# Editing a minibinder against ribosomal RNA small subunit methyltransferase G

The target was ribosomal RNA small subunit methyltransferase G from Pseudomonadota.

Target sequence: MNKEDLKGHLEKRLKALGLSTTHTQQEALLDFVALLHRWNQAFNLTAVREPDLMIDRHIIDSLSIAPYLAGDDFLDVGTGAGLPGIPLSIVYPQRQFFLLDSNQKRQIFVSQAAKSLLLNNVQCICQTVQTYQAERKFSTILTRAFAPLAEMVQLCAHLLASDGRFFAMMGKTSSELLMLPPGFQVENLIKLKVPGERAERHLAIIKFE

Starting binder sequence: MKGWSDLSEEEKEKFKKAYRELKDALEDAQKPDSGFTKEEVKKAMLEFIKFIEDNPDIFNDVVDQFSEGEDLDDFFFNR

The predicted pose of the binder on its target:
Amino acid sequence: MNKEDLKGHLEKRLKALGLSTTHTQQEALLDFVALLHRWNQAFNLTAVREPDLMIDRHIIDSLSIAPYLAGDDFLDVGTGAGLPGIPLSIVYPQRQFFLLDSNQKRQIFVSQAAKSLLLNNVQCICQTVQTYQAERKFSTILTRAFAPLAEMVQLCAHLLASDGRFFAMMGKTSSELLMLPPGFQVENLIKLKVPGERAERHLAIIKFE
Amino acid sequence: MKGWSDLSEEEKEKFKKAYRELKDALEDAQKPDSGFTKEEVKKAMLEFIKFIEDNPDIFNDVVDQFSEGEDLDDFFFNR
């Protein structure tokens, strides 16, 4: 697809998602896809190779949780290629995003992408979650469910503000939602509308009692 | 596989120059009233990416040599 086709594709998907965005924000999202596509040729940042699929599986997937976000400071644990953190930071320029990943190559990409997009609300942290001793606690911790949910909650608990929430992006629901560490419970379980995605997607919002 | 230490000083300077041009473009774009455009930043970024694409083993070796907390600025300009 050429650039004009990708712009139309993104616009169509954002409308289907019901998310209001400015032309400047849409340009930034397309610029991020272009950067990801080019860096991916050298760094293998994602298995998704095509820009139009990057829009669906990365950009739109990331933005599907936007209506449910609350608070002003977000930790994206295991951000990888900057997902969901970078797309969310573009759409919410007044909220602060901390993008945590221990992989140096991914963090070089994410840092350079944020700078190139002139994102003033992004901080990149190249550490493991276990070793990260933040000067603050976070109101929202975002994670894509890449490991057993109980393990992720346990590893991240020291970073969560007392009234904070985990936002766990996951596929199909499972019994693991019943096996959270003591004191944690599912506050809400949302079946996400992700235009262009056939597989089930859910958001589990988890709090400490 | 060819690593950073295998490069001549001329070859190393080509890497540093490509990164310096990107860094300069990013810094200029952050200045109010600089006159820099988003397109100039994009051009500098694409040129740096092309250099990486042409030299993936070298760039991977550079990153593998990073000390804790080190970044590209540190590696290219503070070593």

All structures and binding effects described here came from computation, not from measurement.

## Helix 2 and the target's D31 and R38

The first candidate carried K38V, in the binder's helix 2. Its predicted interaction with the target suffered. Binder K38 had formed a salt bridge with target D31, and with valine there the binder could not be placed on the target with confidence. A short, uncharged side chain cannot pair with aspartate, which may explain the loss. The starting design remained the incumbent, the best design so far.

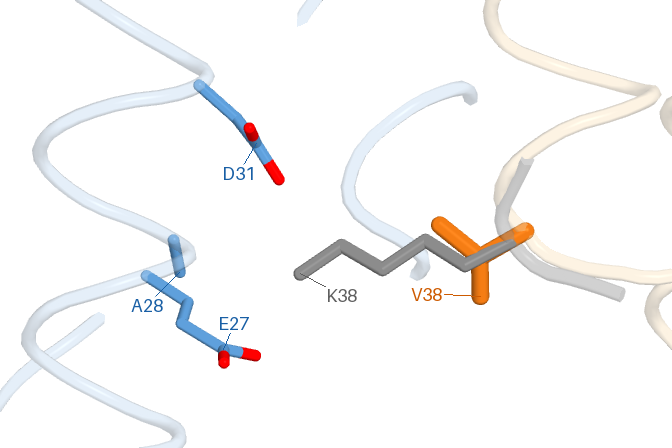
K38V laid onto the incumbent's pose near target E27, A28 and D31, with the old side chain in gray, the new one in orange and target residues in blue. In every panel, a dashed line is a polar contact in that particular model; the description keeps to bonds found in a majority of the models.

Introducing Y19H in helix 1, with M45V and K50E in helix 2, was predicted to lower binding. Binder M45 had rested against target W39 and Q112, while binder Y19 and K50 only grazed target Q112 and R38, respectively. No reliable pose emerged, so contacts could not show which edit was responsible. None was carried forward.

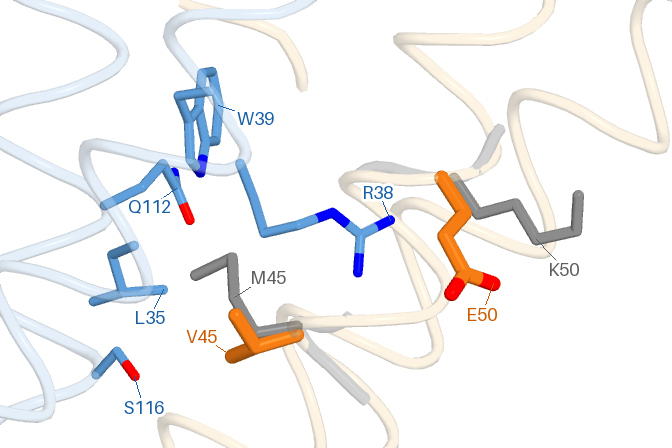
M45V and K50E laid onto the incumbent's pose, with target L35, R38, W39, Q112 and S116.

Introducing L46D into helix 2 greatly increased the binder's predicted affinity. Leucine had lain against target R38 without answering its positive charge, whereas aspartate formed a salt bridge with it. Elsewhere, binder K42 no longer sat near the like charge of target K3, and binder V63 lost contact with target I108. The new charge pair was the likeliest source of the gain, and this candidate became the incumbent.

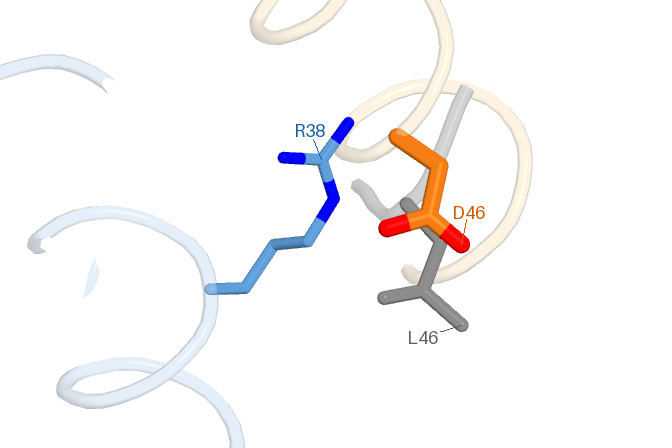
L46D beside target R38.

The next candidate combined K42F and I49L in helix 2, and I'd call it a predicted winner for binding. In the incumbent, binder K42 no longer had a stable partner, while the new phenylalanine leaned on target R38. Leucine at binder position 49 kept isoleucine's contacts with target R38 and W39, and binder M45 drew away from target Q112. Added aromatic packing may have helped, though neither edit was tried alone. Both were carried forward.

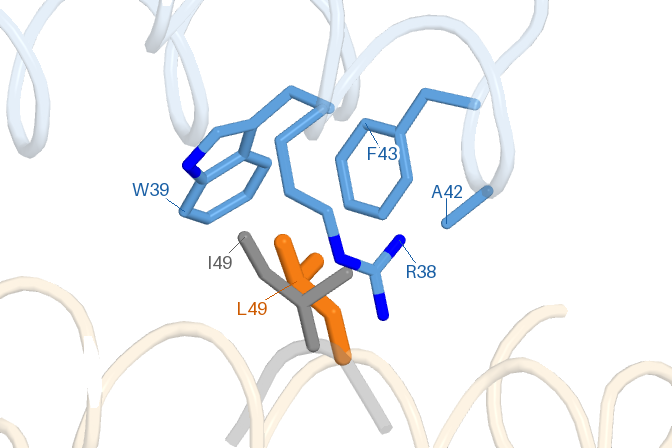
I49L with target R38, W39, A42 and F43.

## The target's surface from Q104 to N120

Once V63A in helix 3 and F66Y in the following loop were made, the modelled interaction was severely undermined. Binder V63 had touched target Q104 and K105, but alanine reached only K105. Tyrosine kept the phenylalanine's contacts with target Q104 and I108 and added target C126. Other contacts appeared too, including a salt bridge from binder D71 to target K115, so the contacts did not readily explain so large a drop. The incumbent stayed.

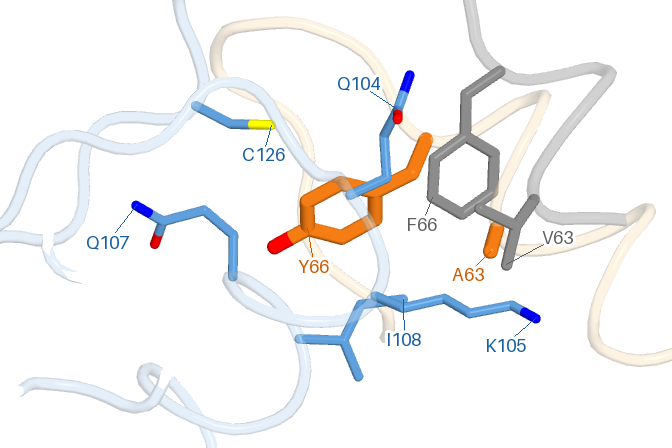
V63A and F66Y with target Q104, K105, Q107, I108 and C126.

With L26I and Q30R in helix 1 and M45V in helix 2, the predicted interaction benefited. Binder Q30 had only brushed target K115 and L118, whereas arginine lay along L118 and hydrogen-bonded to target N120. Arginine suits such a spot because it has a nonpolar stem and a polar tip. Binder I26 still met target K115 and S116, and binder V45 kept methionine's contacts with target L35 and W39.

Elsewhere, binder Y19 gained a hydrogen bond to target Q112, and binder V41 and V63 settled against target S116 and I108, respectively. No single edit could take the credit, and all three entered the incumbent. M45V had now appeared in both a losing and a winning candidate, a reminder that a group's outcome need not apply to each member.

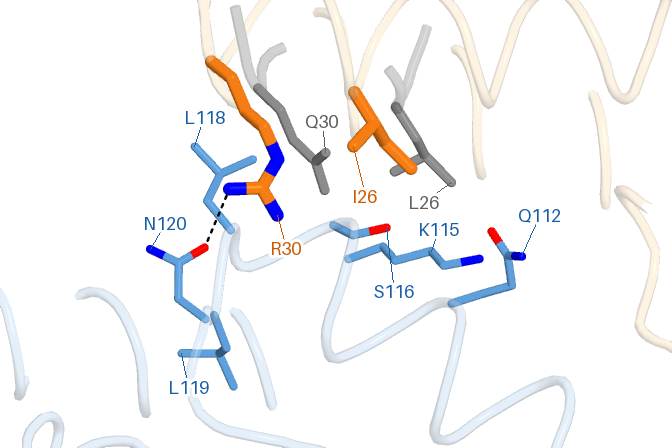
L26I and Q30R with target Q112, K115, S116, L118, L119 and N120.

## Around the target's L35, R38 and W39

Introducing R30Y in helix 1 and V45Q in helix 2 was predicted to weaken binding. Tyrosine stayed against target L118 but gave up the hydrogen bond to target N120. Glutamine kept valine's contacts with target L35 and W39 and added hydrogen bonds to target W39 and S116, while binder I26 and V63 lost some packing. The new bonds may not have repaid the cost of taking an amide out of water, or the lost bond may have mattered more. Both edits were dropped.

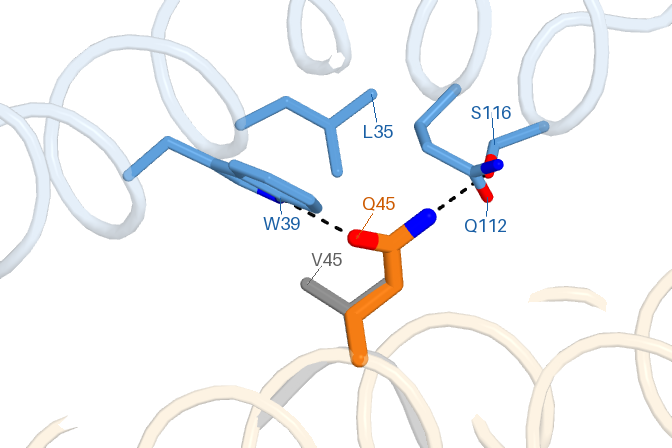
V45Q with target L35, W39, Q112 and S116.

Putting F42Y into helix 2 and F66A into the loop decreased the computed affinity. Binder F42 by now lay against target D31, A34 and L35. Tyrosine there hydrogen-bonded to D31 and traded A34 for target S116. Alanine at binder position 66 kept target Q104 but lost target I108, and binder F48 came away from target W39. Lost nonpolar packing plausibly outweighed the new bond, though the two edits could not be separated. The incumbent was kept.

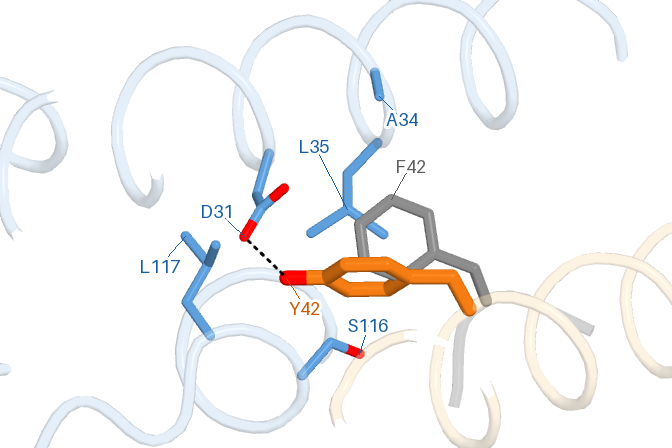
F42Y with target D31, A34, L35, S116 and L117.

D46L restored the original residue in helix 2, and I'd call it a heavy loser for predicted binding. The salt bridge from binder D46 to target R38 was removed, and the candidate had no dependable pose. This position had now been changed alone in both directions and in different backgrounds, each time strongly favoring aspartate. D46 stayed.

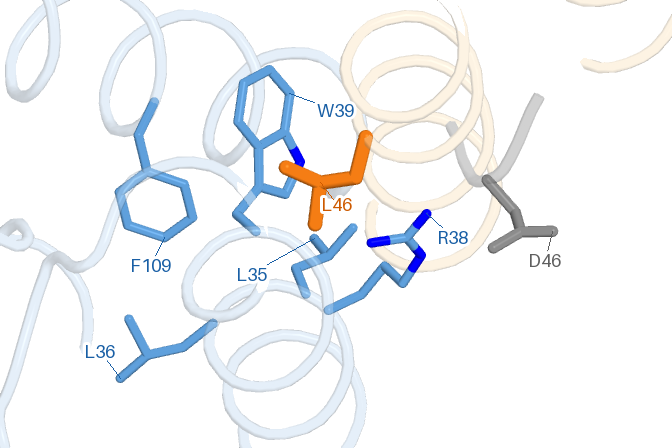
D46L laid onto the incumbent's pose, with target L35, L36, R38, W39 and F109.

Once V41L and L49E were made in helix 2, the predicted interaction was undermined. The side chain at binder position 41 moved from target S116 to L118. Glutamate at position 49 kept leucine's contacts, adding a salt bridge to target R38 and a hydrogen bond to target W39. Some packing appeared elsewhere, but binder F42 lost target A34 and L35, and binder Y19 lost its bond to target Q112. Since binder D46 and E53 already paired with target R38, another acid may have offered too little to offset the rearrangement. Neither edit was kept.

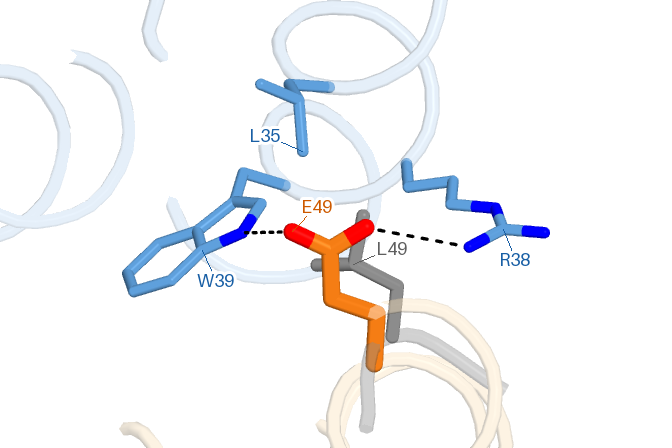
L49E with target L35, R38 and W39, the old binder laid onto the new pose.

The modelled interaction between the target and the K50D candidate was essentially unaffected. Binder K50, in helix 2, had hardly reached target R38, while aspartate formed a salt bridge with it. Binder F42 also lost contact with target A34. Unlike the bridge from position 46, this one brought no clear gain, perhaps because the arginine already had acidic partners. The incumbent stood.

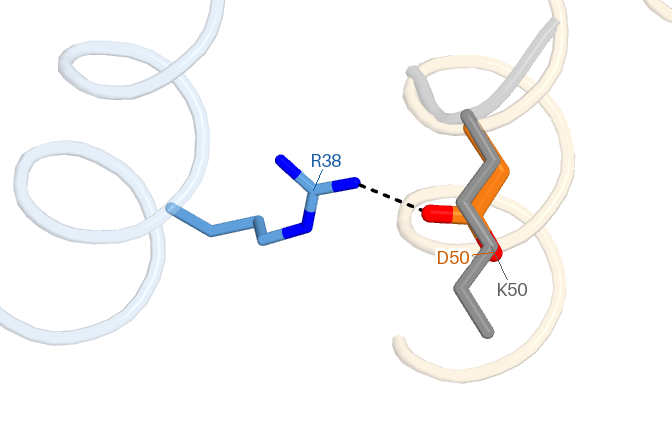
K50D beside target R38.

Introducing K50D together with D28K in helix 1 and D74Q in helix 4 was predicted to leave binding intact. Binder D50 again paired with target R38, and binder positions 28 and 74 had no lasting target contact before or after. Binder F42 and I52 lost contact with target A34 and F43, respectively. The outcome matched K50D alone, suggesting that the other two edits together mattered little. None was adopted.

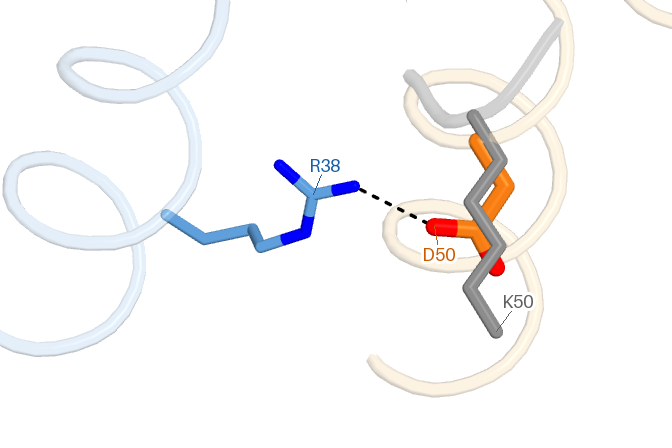
K50D, in the candidate also carrying D28K and D74Q, beside target R38.

## Helix 1 and the edges of the interface

Introducing R30Q into helix 1, with F42K and I52L in helix 2, sharply decreased the predicted affinity. Glutamine lost the arginine's hold on target L118 and N120. Lysine replaced the ring's packing against target D31, A34 and L35 with a salt bridge to D31, while binder K38 lost its own bridge to that residue. Binder position 52 shifted from target F43 to W39 and A42.

New contacts formed in helix 3, including a salt bridge between binder D64 and target K105, but binder I26 and V45 lost target S116 and L35, respectively. The combined loss of packing seemed the likeliest cause, and the incumbent was retained.

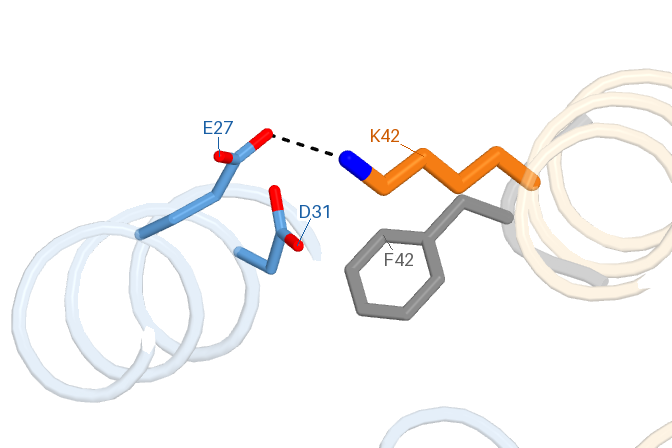
F42K with target E27 and D31, the old binder laid onto the new pose.

Next came L22Y and I26Q in helix 1 with F66W in the loop, a set I'd call a predicted loser by a wide margin. Tyrosine hydrogen-bonded to target Q112, which leucine had only skimmed. Glutamine exchanged isoleucine's packing against target K115 and S116 for a hydrogen bond to S116. Tryptophan kept target Q104 and I108, reached target Q107 and C126, and added a backbone hydrogen bond with Q104.

Meanwhile, binder Y19, V41 and F48 lost their respective links to target Q112, S116 and W39. The larger rings or the polar residue at position 26 may have disturbed the fit, and all three edits were discarded.

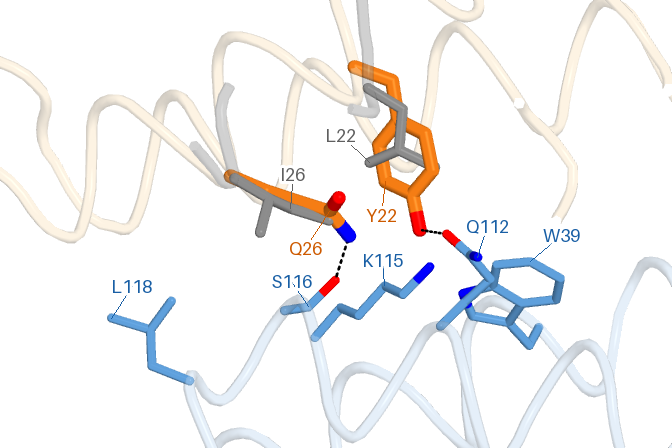
L22Y and I26Q with target W39, Q112, K115, S116 and L118.

Once S67G was made in the loop after helix 3, the computed interaction was preserved much as in the incumbent. Serine had no consistent target contact, and glycine only just reached target Q104. Binder K38 also came near the like charge of target K3, without evident cost. Position 67 appeared peripheral, and serine stayed.

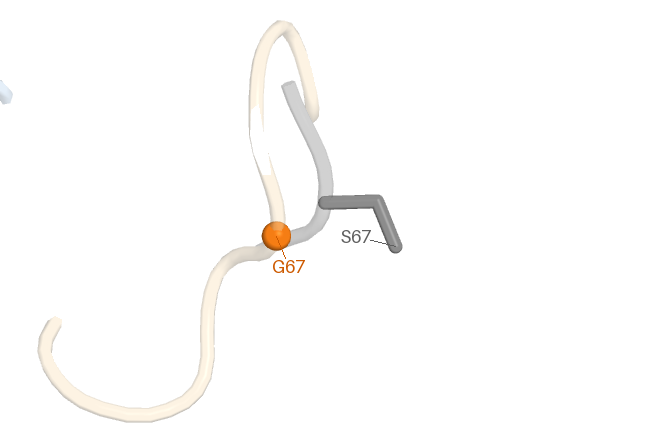
S67G, with no target residue close enough to be drawn.

The predicted interaction between the target and the Y19F candidate was about unchanged. In helix 1, binder Y19 had hydrogen-bonded to target Q112, and phenylalanine, lacking the hydroxyl, simply rested against that residue. The bond therefore seemed dispensable when the ring remained. The incumbent kept tyrosine.

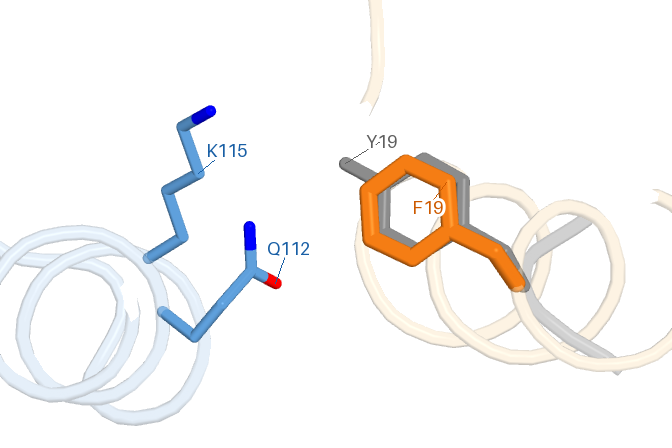
Y19F with target Q112 and K115.

Introducing K50E alone into helix 2 was predicted to leave binding as it was. Glutamate, like lysine, made only glancing contact with target R38, and binder K38 again approached target K3. Lysine, aspartate and glutamate had all fared alike in this background, so charge at position 50 appeared to matter little. The edit was not carried forward.

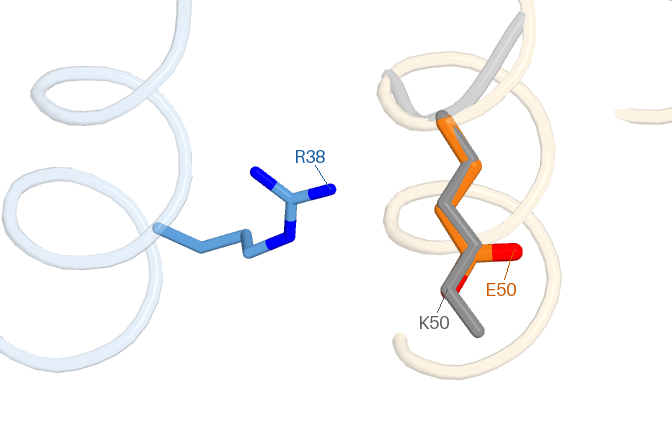
K50E beside target R38.

## The whole interface

The best design overall carried L26I, Q30R, K42F, M45V, L46D and I49L. It was predicted to bind far better than the starting design, and its interface was modelled with confidence.

Final binder sequence: MKGWSDLSEEEKEKFKKAYRELKDAIEDARKPDSGFTKEEVFKAVDEFLKFIEDNPDIFNDVVDQFSEGEDLDDFFFNR

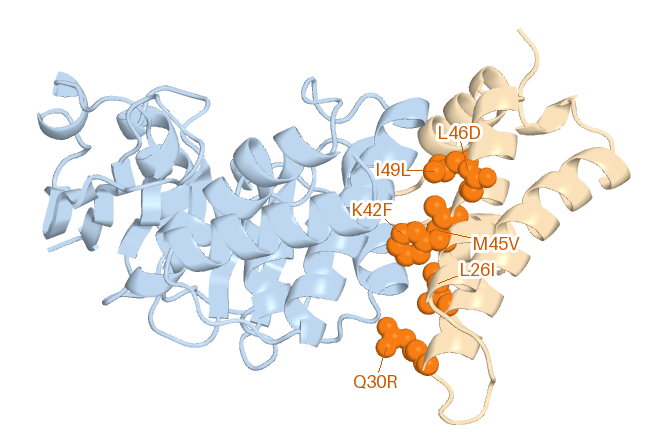
The final complex, with the target in pale blue, the binder in pale orange and side chains that differ from the start as orange spheres.

Most clearly, the predictions favored aspartate at binder position 46, paired with target R38 alongside binder E53. They also favored lysine over valine at binder position 38, opposite target D31. Around these charges, the preferred helix 2 was nonpolar, with binder F42, V45, F48, L49 and I52 covering target A34, L35, W39 and F43, and binder V41 against target S116.

On one flank, the favored design set the nonpolar binder I26 against target K115 and S116 and extended binder R30 to target L118 and N120. On the other, binder V63 and F66 covered target Q104 and I108. Evidence for these flanking and nonpolar positions came from grouped edits where it existed at all, so each preference was less certain. Binder positions 28, 50, 67 and 74 tolerated the changes tried in the final background, as position 19 did phenylalanine.

The predictions disfavored leucine at binder position 46, along with combinations that put polar or charged side chains at 26, 42, 45 or 49, or that replaced R30 or F66. Several such candidates gained hydrogen bonds or salt bridges and still fared worse. What the predictions favored was a well-placed acid facing target R38, with the surrounding nonpolar packing kept intact.